Side-chain swaps in a minibinder against a Chloroflexota transcriptional regulator

The surface covered by the binder consisted mostly of loops, with a few helix and strand residues, on a winged helix-turn-helix transcriptional regulator from Chloroflexota. All structures and binding effects described here were computed, and none was measured.

The target sequence, possibly one domain of the protein, was: MDNLTQALLRIGQATRTIALDEARAVGLTPVQAQTLLFVSNTKSFATTVRQLAATLGATNASTVGVIDALVAKGLLRREPGEHDRRITLLRLTAEGQQACKRLGQWGHQLQAALQQLTAEQRQALESGLGAVIWSLRTSGHLTVAEPCRGCIYFAEDAAPGQPEPHYCRLIQQFLPEEEARKDCPEHTPPDQAGTPHRLARDDVDPDVRNG

The starting minibinder, of 63 residues, was: MTKEEMKEKFKQLKNVQEVREFSRQYYDENKGDEESPESKFFQELHREYFYKFYGDDYGDDNQ

Modelled complex:
């Protein structure tokens, strides 16, 4: 196993171990902590019970049990879907938001480590990780829930200077920057989504399409 | 595409994925024409059918 693969696996294991410790520090099971982070990091129209169940790899019934426990702890609340009362949306309470800040400490440490990279190193790492993520998505090993940038429905800065300057054509709502950075399970890239991602080459023909 | 053709096409769609694919094609073909009456009518239908099927696919079935 090469050094790069080992490094990625070690970072993944550290992330899991620290996530377990962070959950215990706030009095949560790992799946409860994962649920709060899902609600915090997912666009607000999509924080449904079924999307959570898919994220957890669990049944709807098991997922409802986790939600019930978090509601009982005062960390989550349910609200009906604005456009469809058949949908239950999950929201963090103020206490839930505070718990999520405690759960995010590893993310801050990782971000600080990444800031030690030169701009060239960071760009190369972003490009390389993007290619790997694309390959894993194409082979079916990674389910994609991505922020708005790169989505065909996203109109960046459609209302400049406003608190919600961005627009999503899918849900037909203006969005603040914070929402635009959240994961969207409906993210739809341009036509090139079905084309295997090419490794970066300076002379690559931009008209190459999937075959 | 006329408004009646849009209505007929949306009636043929079966789920969120088909709404997404049809709308992707429409917005690609009509880039830059977002303010026309036809485009606004499409956007209204798109929103209606997206939320209808999103409720079908992600709504609570186990009341």
């Amino acid at each position: 196993m090469d050094n790069l693969t080992q490094a990625l696996l070690r970072i993944g294991q550290a992330t899991r171990t620290i996530a377990l410790d962070e959950a215990r520090a706030v009095g949560l099971t790992p799946v409860q902590a994962q649920t709060l982070l899902f609600v915090s990091n997912t666009k607000s129209f999509a924080t449904t019970v079924r999307q959570l169940a898919a994220t957890l790899g669990a049944t709807n019934a098991s997922t409802v049990g986790v939600i019930d426990a978090l509601v009982a702890k005062g960390l989550l609340r349910r609200e009906p879907g604005e456009h469809d009362r058949r949908i239950t949306l999950l929201r963090l309470t103020a206490e839930g938001q505070q718990a999520c800040k405690r759960l995010g400490q590893w993310g801050h440490q990782l971000q600080a480590a990444l800031q030690q990279l030169t701009a060239e190193q960071r760009q190369a790492l972003e490009s390389g990780l993007g290619a790997v993520i694309w390959s894993l998505r194409t082979s079916g090993h990674l389910t994609v829930a991505e922020p708005c940038r790169g989505c065909i429905y996203f109109a960046e800065d459609a209302a400049p200077g406003q608190p919600e300057p961005h627009y999503c054509r899918l849900i037909q709502q203006f969005l603040p920057e914070e929402e635009a950075r959240k994961d969207c399970p409906e993210h739809t890239p341009p036509d090139q989504a079905g084309t295997p991602h090419r490794l970066a080459r300076d002379d690559v023909d931009p008209d190459v399409r999937n075959g | 595409m006329t408004k009646e053709e849009m209505k007929e096409k949306f009636k043929q769609l079966k789920n969120v994925q088909e709404v997404r694919e049809f709308s992707r094609q429409y917005y690609d073909e009509n880039k830059g024409d977002e303010e026309s009456p036809e485009s606004k009518f499409f956007q209204e239908l798109h929103r209606e059918y997206f939320y209808k099927f999103y409720g079908d696919d992600y709504g609570d079935d186990n009341q």

This design, which could not be placed reliably on the target, served as the first incumbent, the best design so far against which each variant was compared.

(1) Swapping Glu44 to His, in helix 3 of the binder, left predicted binding about the same. Neither version had a dependable pose, so removing the negative charge could not be linked to any contact. The swap was not kept.

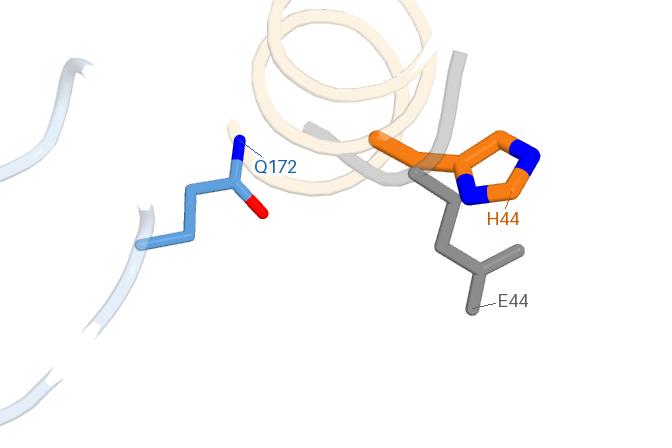
Glu44 to His is shown with target Gln172, the old side chain in gray, the new one in orange and the target residue in blue. In every panel, a dashed line is a polar contact in that particular model; the discussion ignores those that don't recur across predictions.

(2) Tyr27 to Val in helix 2, with Lys52 to Trp in helix 3, gave a predicted loss. Placement remained uncertain, and the effect of removing one aromatic ring could not be separated from that of adding another. Both swaps were dropped.

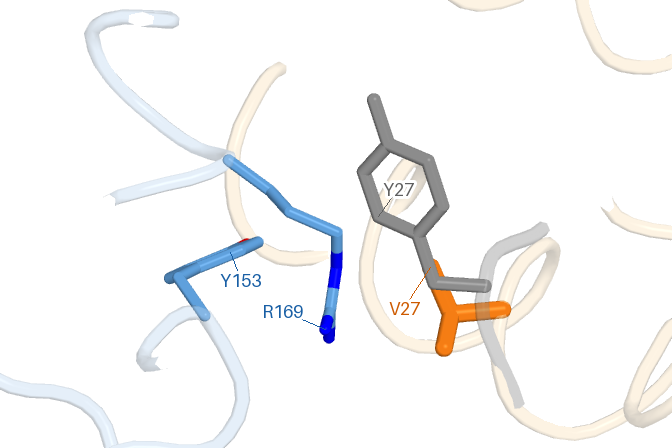
Tyr27 to Val is shown with target Tyr153 and Arg169.

(3) Gly59 to Asp, in the loop after helix 3, was inferior by the score and was discarded. Aspartate adds charge and restricts the backbone more than glycine, but there was no reliable pose to show whether either mattered.

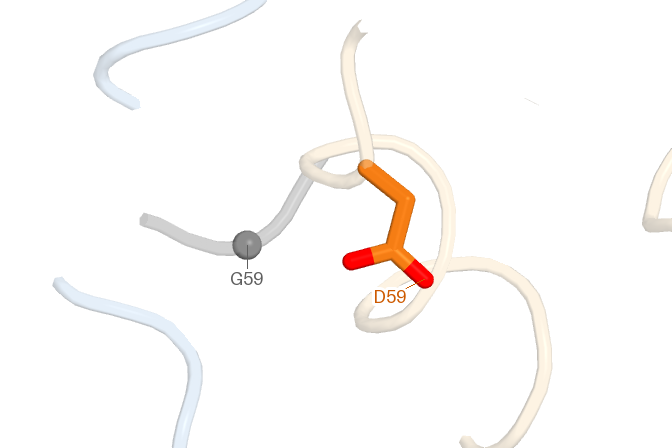
Gly59 to Asp is shown with the old binder laid onto the new pose and no target residue near enough to draw.

(4) Lys52 to Arg in helix 3 made no appreciable difference to predicted binding. The variant could be placed on the target, but the arginine, which preserved the positive charge, only grazed the like-charged target Arg86. Lys52 stayed.

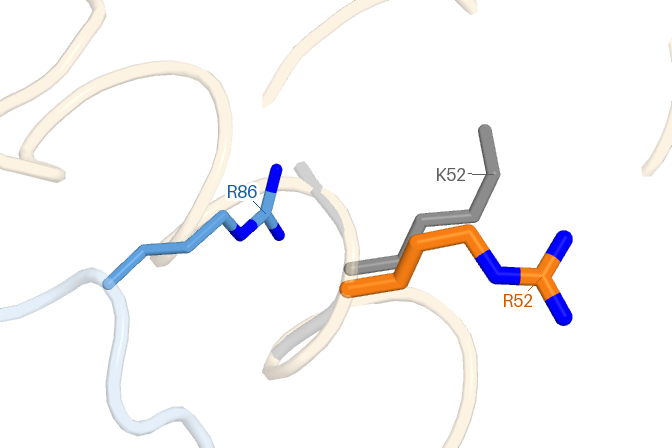
Lys52 to Arg is shown with target Arg86.

(5) With Arg47 to Leu in helix 3, the design was level with the incumbent by the score. The leucine lay against target Ile171 and Gln172, but this packing brought no evident net advantage over arginine, and the starting design remained the incumbent.

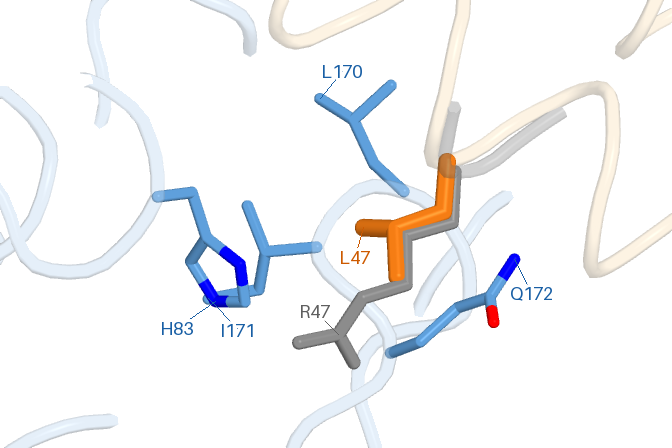
Arg47 to Leu is shown with target His83, Leu170, Ile171 and Gln172.

(6) Arg24 to Leu in helix 2 was predicted to boost binding. The binder took up a well-defined pose, with the leucine against target Ile152, Tyr153 and Ala193. This largely nonpolar patch probably suited a compact hydrophobic side chain better than a long, charged one that is costly to remove from water. The variant became the incumbent.

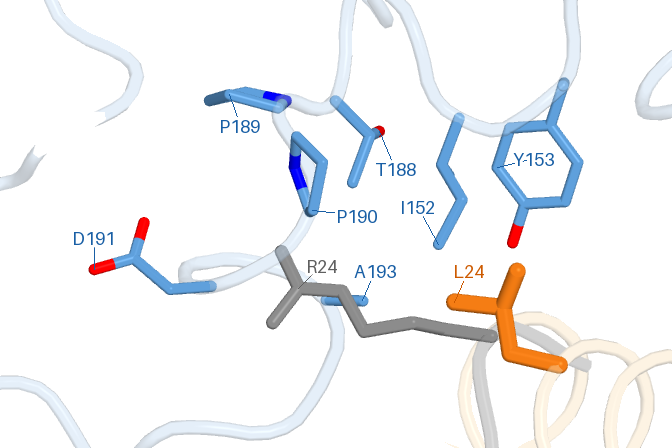
Arg24 to Leu is shown with target residues including Ile152, Tyr153 and Ala193.

(7) Tyr51 to Ile and Gly55 to Glu, both in helix 3, together produced a predicted loss. In the incumbent, Tyr51 rested on target His83 and Ile171, while Gly55 brushed target Asp84, Arg86 and Ile87. The variant had no reliable pose and was dropped. Losing the ring or placing an acid near target Asp84 could each have contributed.

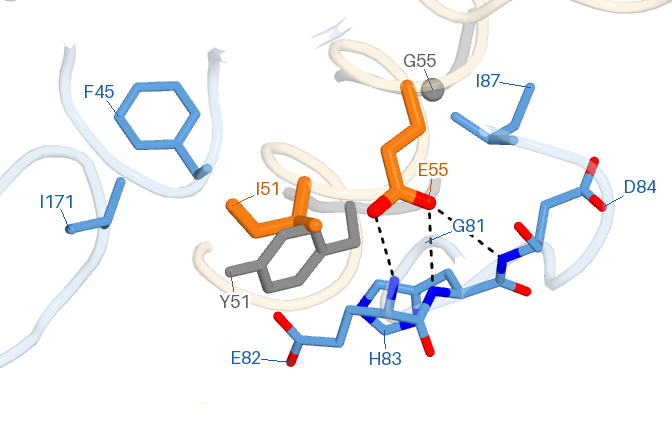
Tyr51 to Ile and Gly55 to Glu are shown with target residues including His83, Asp84, Ile87 and Ile171.

(8) When Gly55 to Gln was paired with Gln63 to Asp, the modelled interface deteriorated sharply. The binder could no longer be placed with confidence, and neither swap was kept. The terminal Gln63 had made no lasting contact, so crowding at position 55 was the likelier cause, although the pairing left this unproven.

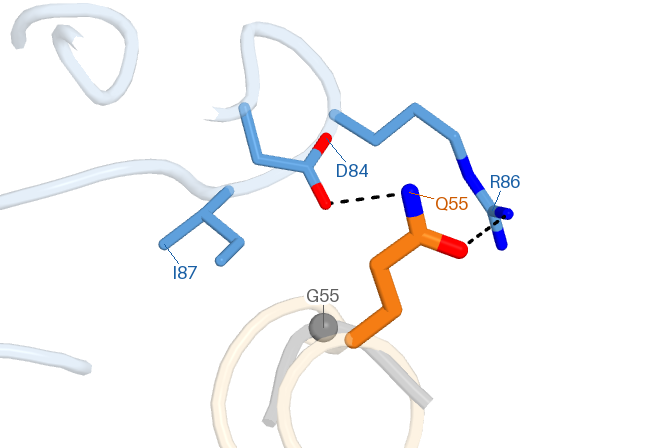
Gly55 to Gln is shown with target Asp84, Arg86 and Ile87.

(9) Glu21 to Phe in helix 2, with Asp60 to Leu in the C-terminal loop, gave a large predicted loss. Glu21 had only skimmed target Gly194, whereas Asp60 had shared a backbone hydrogen bond with target Arg86 and also bonded to target Thr88. Leucine may have disrupted this polar attachment, but the variant lacked a dependable pose and neither swap was tested alone. Both were discarded.

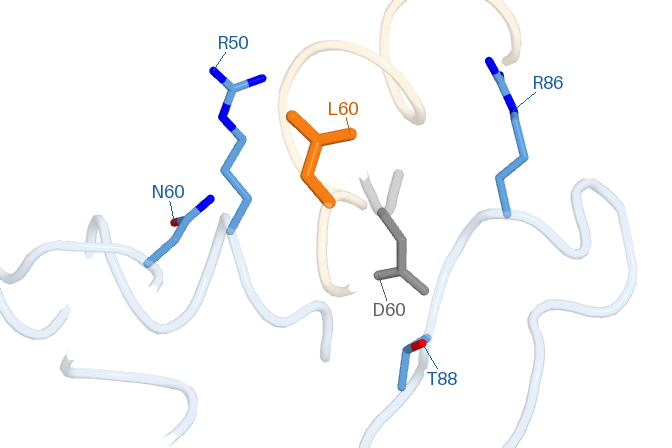
Asp60 to Leu is shown with target Arg50, Asn60, Arg86 and Thr88.

(10) Arg20 to Lys in helix 2, with Glu34 to Leu in the following loop, gave a large predicted gain. Lysine kept the arginine's salt bridge to target Glu186, along with its packing and backbone hydrogen bond to target Tyr153, and added contact with target Leu170. Glu34 had lacked a steady partner, whereas Leu34 settled against target Tyr167, whose ring offers a nonpolar face. Binder Ser23 gained a hydrogen bond to the backbone of target Arg169, while binder His46 lost one there and packed against target Gln172. The added hydrophobic contact plausibly helped, but neither swap could be credited alone. Both entered the incumbent.

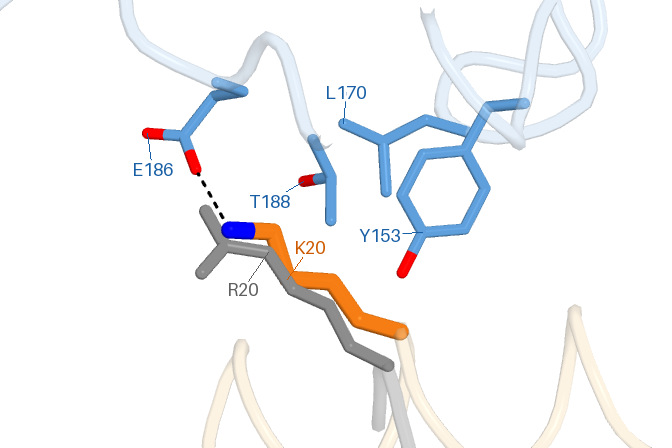
Arg20 to Lys is shown with target Tyr153, Leu170, Glu186 and Thr188.

(11) Lengthening Asp60 to Glu left predicted binding essentially unchanged. The hydrogen bonds to target Arg86 and Thr88 survived, with some added packing against the threonine. Either acid appeared to serve this loop position, and Asp60 was retained.

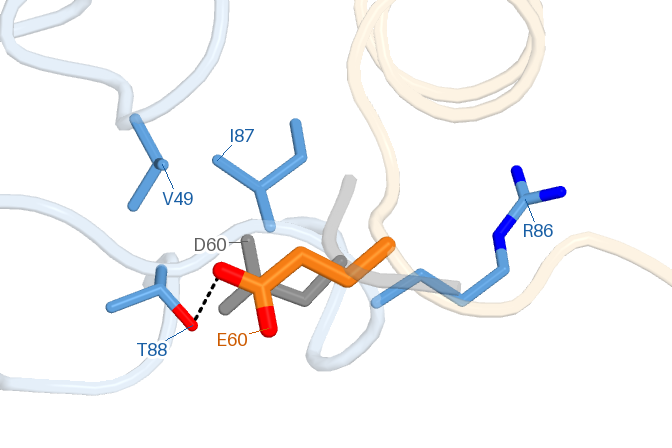
Asp60 to Glu is shown with target Val49, Arg86, Ile87 and Thr88.

(12) Gln43 to Leu in helix 3 was predicted to diminish binding. Packing against target Gln172 gave way to a hydrogen bond from the binder's backbone, and the contacts of helix 2 changed too. Binder Lys20 gained hydrogen bonds to target Glu186 and Thr188, and binder Tyr27 replaced Leu24 against target Tyr153. However, Ser23 and Tyr27 lost their hydrogen bonds to target Arg169 and Gln172, respectively. The glutamine may have supported this polar network, and it was kept.

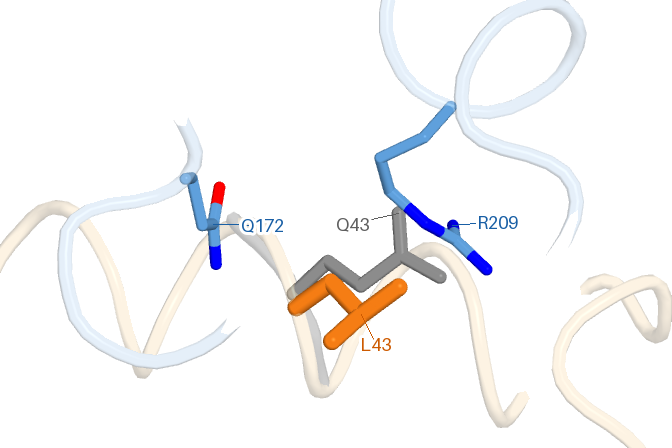
Gln43 to Leu is shown with target Gln172 and Arg209, the old binder laid onto the new pose.

(13) Gly55 to Asn, made alone, was inferior by the score. Where glycine had made only glancing contact, asparagine hydrogen-bonded to target Asp84 and pressed against it and target Ile87. Around it, binder Lys52 lost its backbone hydrogen bond to target Arg86, binder Asp56 lost its salt bridge to that arginine, and binder Tyr54 left target Ile87. A side chain here probably obstructed the close approach of its neighbours, consistent with variants 7 and 8. Gly55 stayed.

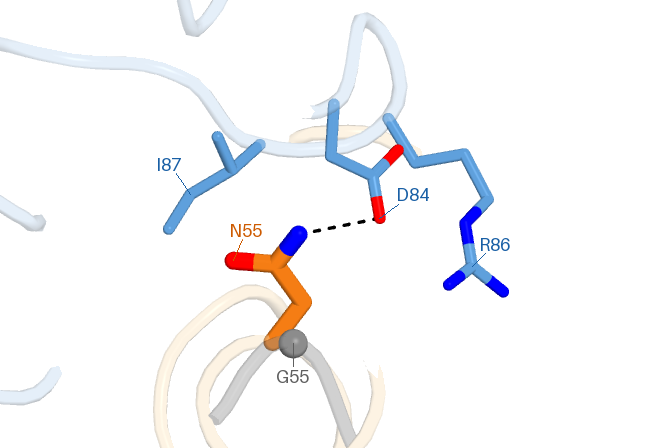
Gly55 to Asn is shown with target Asp84, Arg86 and Ile87.

(14) With Tyr51 to Glu and Tyr58 to Asp, both in helix 3, the modelled interface deteriorated. The pose shifted, and position 51 left target Ile171 to hydrogen-bond with the target backbone from Glu82 to Asp84. Tyr58 had lain across target Thr48, Arg50 and Gln51, bonding to the last; aspartate gave up that glutamine but bonded to the threonine and formed a salt bridge with the arginine. Binder Lys52 and Asp60 lost their backbone hydrogen bonds to target Arg86. The new polar contacts apparently did not make up for the lost rings and bonds, and the pair was dropped.

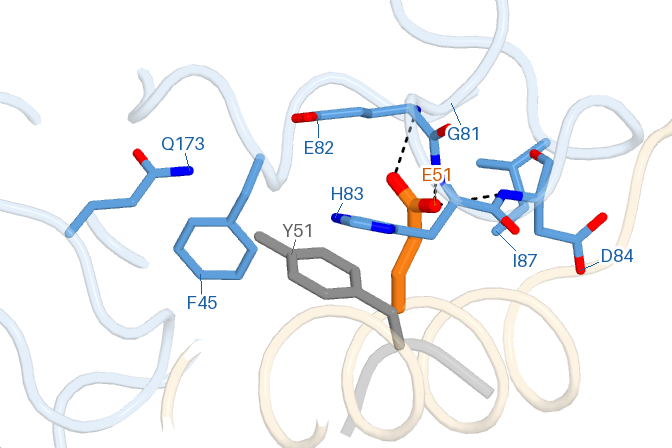
Tyr51 to Glu is shown with target residues including Gly81, Glu82, His83, Asp84 and Ile87.

(15) Tyr51 to Leu alone caused a large predicted loss and was rejected. Leucine still met target His83 but no longer touched target Ile171. Hydrophobic character thus seemed insufficient without the reach and flat face of the ring, a reading that also fitted the variants carrying isoleucine or glutamate here.

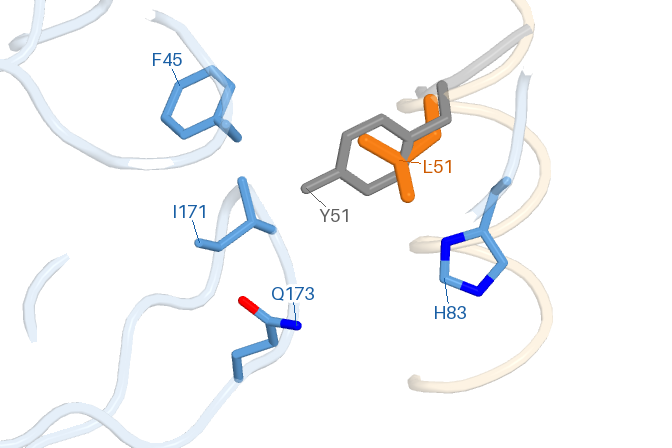
Tyr51 to Leu is shown with target Phe45, His83, Ile171 and Gln173.

(16) Gly59 to Asp, now made on the current incumbent, was again predicted to diminish binding. The glycine backbone had hydrogen-bonded to target Arg50, whereas aspartate found no steady partner. Binder Asp60 lost its bonds to target Arg86 and Thr88, and binder Tyr58 lost packing against target Gln51, although binder Tyr54 gained a hydrogen bond there. Glycine probably allowed a turn that held the loop against the target, and it was retained.

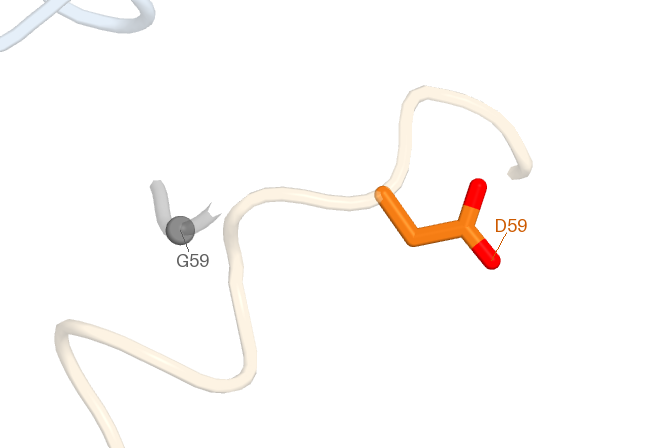
Gly59 to Asp is shown with the old binder superposed on the new pose and no target residue within drawing range.

(17) On swapping Asp57 to Ile, near the end of helix 3, the modelled interface improved. A backbone hydrogen bond to target Arg50 was replaced by packing against target Leu199. Contact between two aliphatic side chains was probably worth more than the polar interaction given up. This variant became the incumbent.

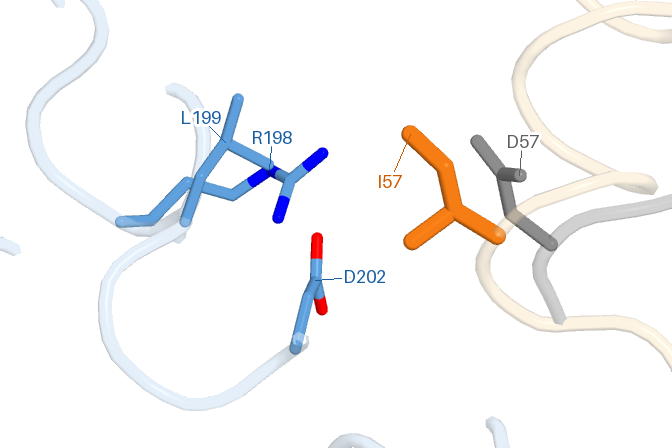
Asp57 to Ile is shown with target Arg198, Leu199 and Asp202.

(18) Ser23 to Trp in helix 2 was far inferior by the score. Tryptophan leaned on target Tyr153 and Arg169 but forfeited the serine's hydrogen bond to that arginine's backbone, and the pose shifted. Binder Leu34 lost its packing and binder Gln43 its hydrogen bond at target Tyr167, while binder Tyr27 lost its bond to target Gln172. New bonds from Gln43 to target Gln172 and from Arg47 to target His83 did not compensate. The indole was probably too bulky for the site, and the swap was dropped.

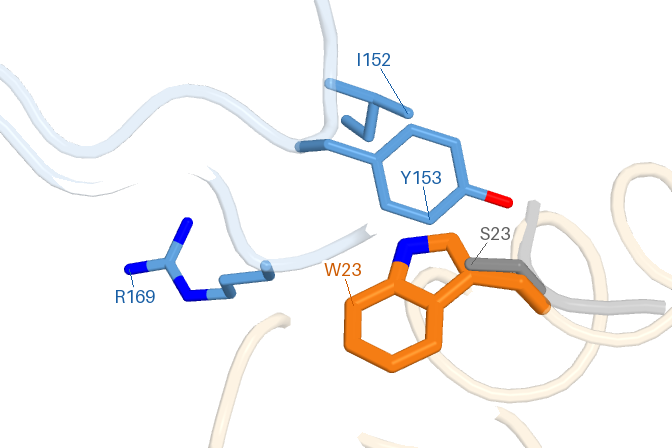
Ser23 to Trp is shown with target Ile152, Tyr153 and Arg169, the old binder laid onto the new pose.

The best design overall was variant 17, which carried Arg20 to Lys, Arg24 to Leu, Glu34 to Leu and Asp57 to Ile. It was far superior to the start by the score, and its interface was predicted with confidence.

Its sequence was: MTKEEMKEKFKQLKNVQEVKEFSLQYYDENKGDLESPESKFFQELHREYFYKFYGDIYGDDNQ

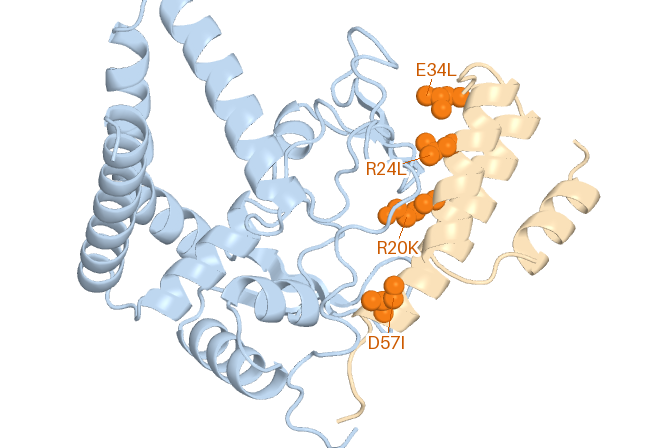
The final complex is shown with the target in pale blue, the binder in pale orange and the side chains that differ from the start as orange spheres.

Against this target, the predictions favored aliphatic side chains facing nonpolar partners: Leu24 on target Ile152 and Tyr153, and Ile57 on target Leu199. Leu34 on target Tyr167 was favored jointly with Lys20, whose charge paired with target Glu186. Aromatic residues carried much of the helix 3 interface, with Tyr51 spanning target His83 and Ile171, Tyr58 covering target Thr48, Arg50 and Gln51, and the untested Phe50 and Tyr54 meeting target Phe45. Polar groups suited the sites offering hydrogen bonds: a small Ser23 at the backbone of target Arg169, Gln43 at target Tyr167 and Gln172, and either acid at position 60 beside target Arg86 and Thr88.

The predictions disfavored bulk at binder position 23, leucine at 43, removal of the ring at 51 and replacement of the glycines at 55 and 59. New contacts at a swapped residue generally brought no predicted gain when they cost the binder established hydrogen bonds elsewhere.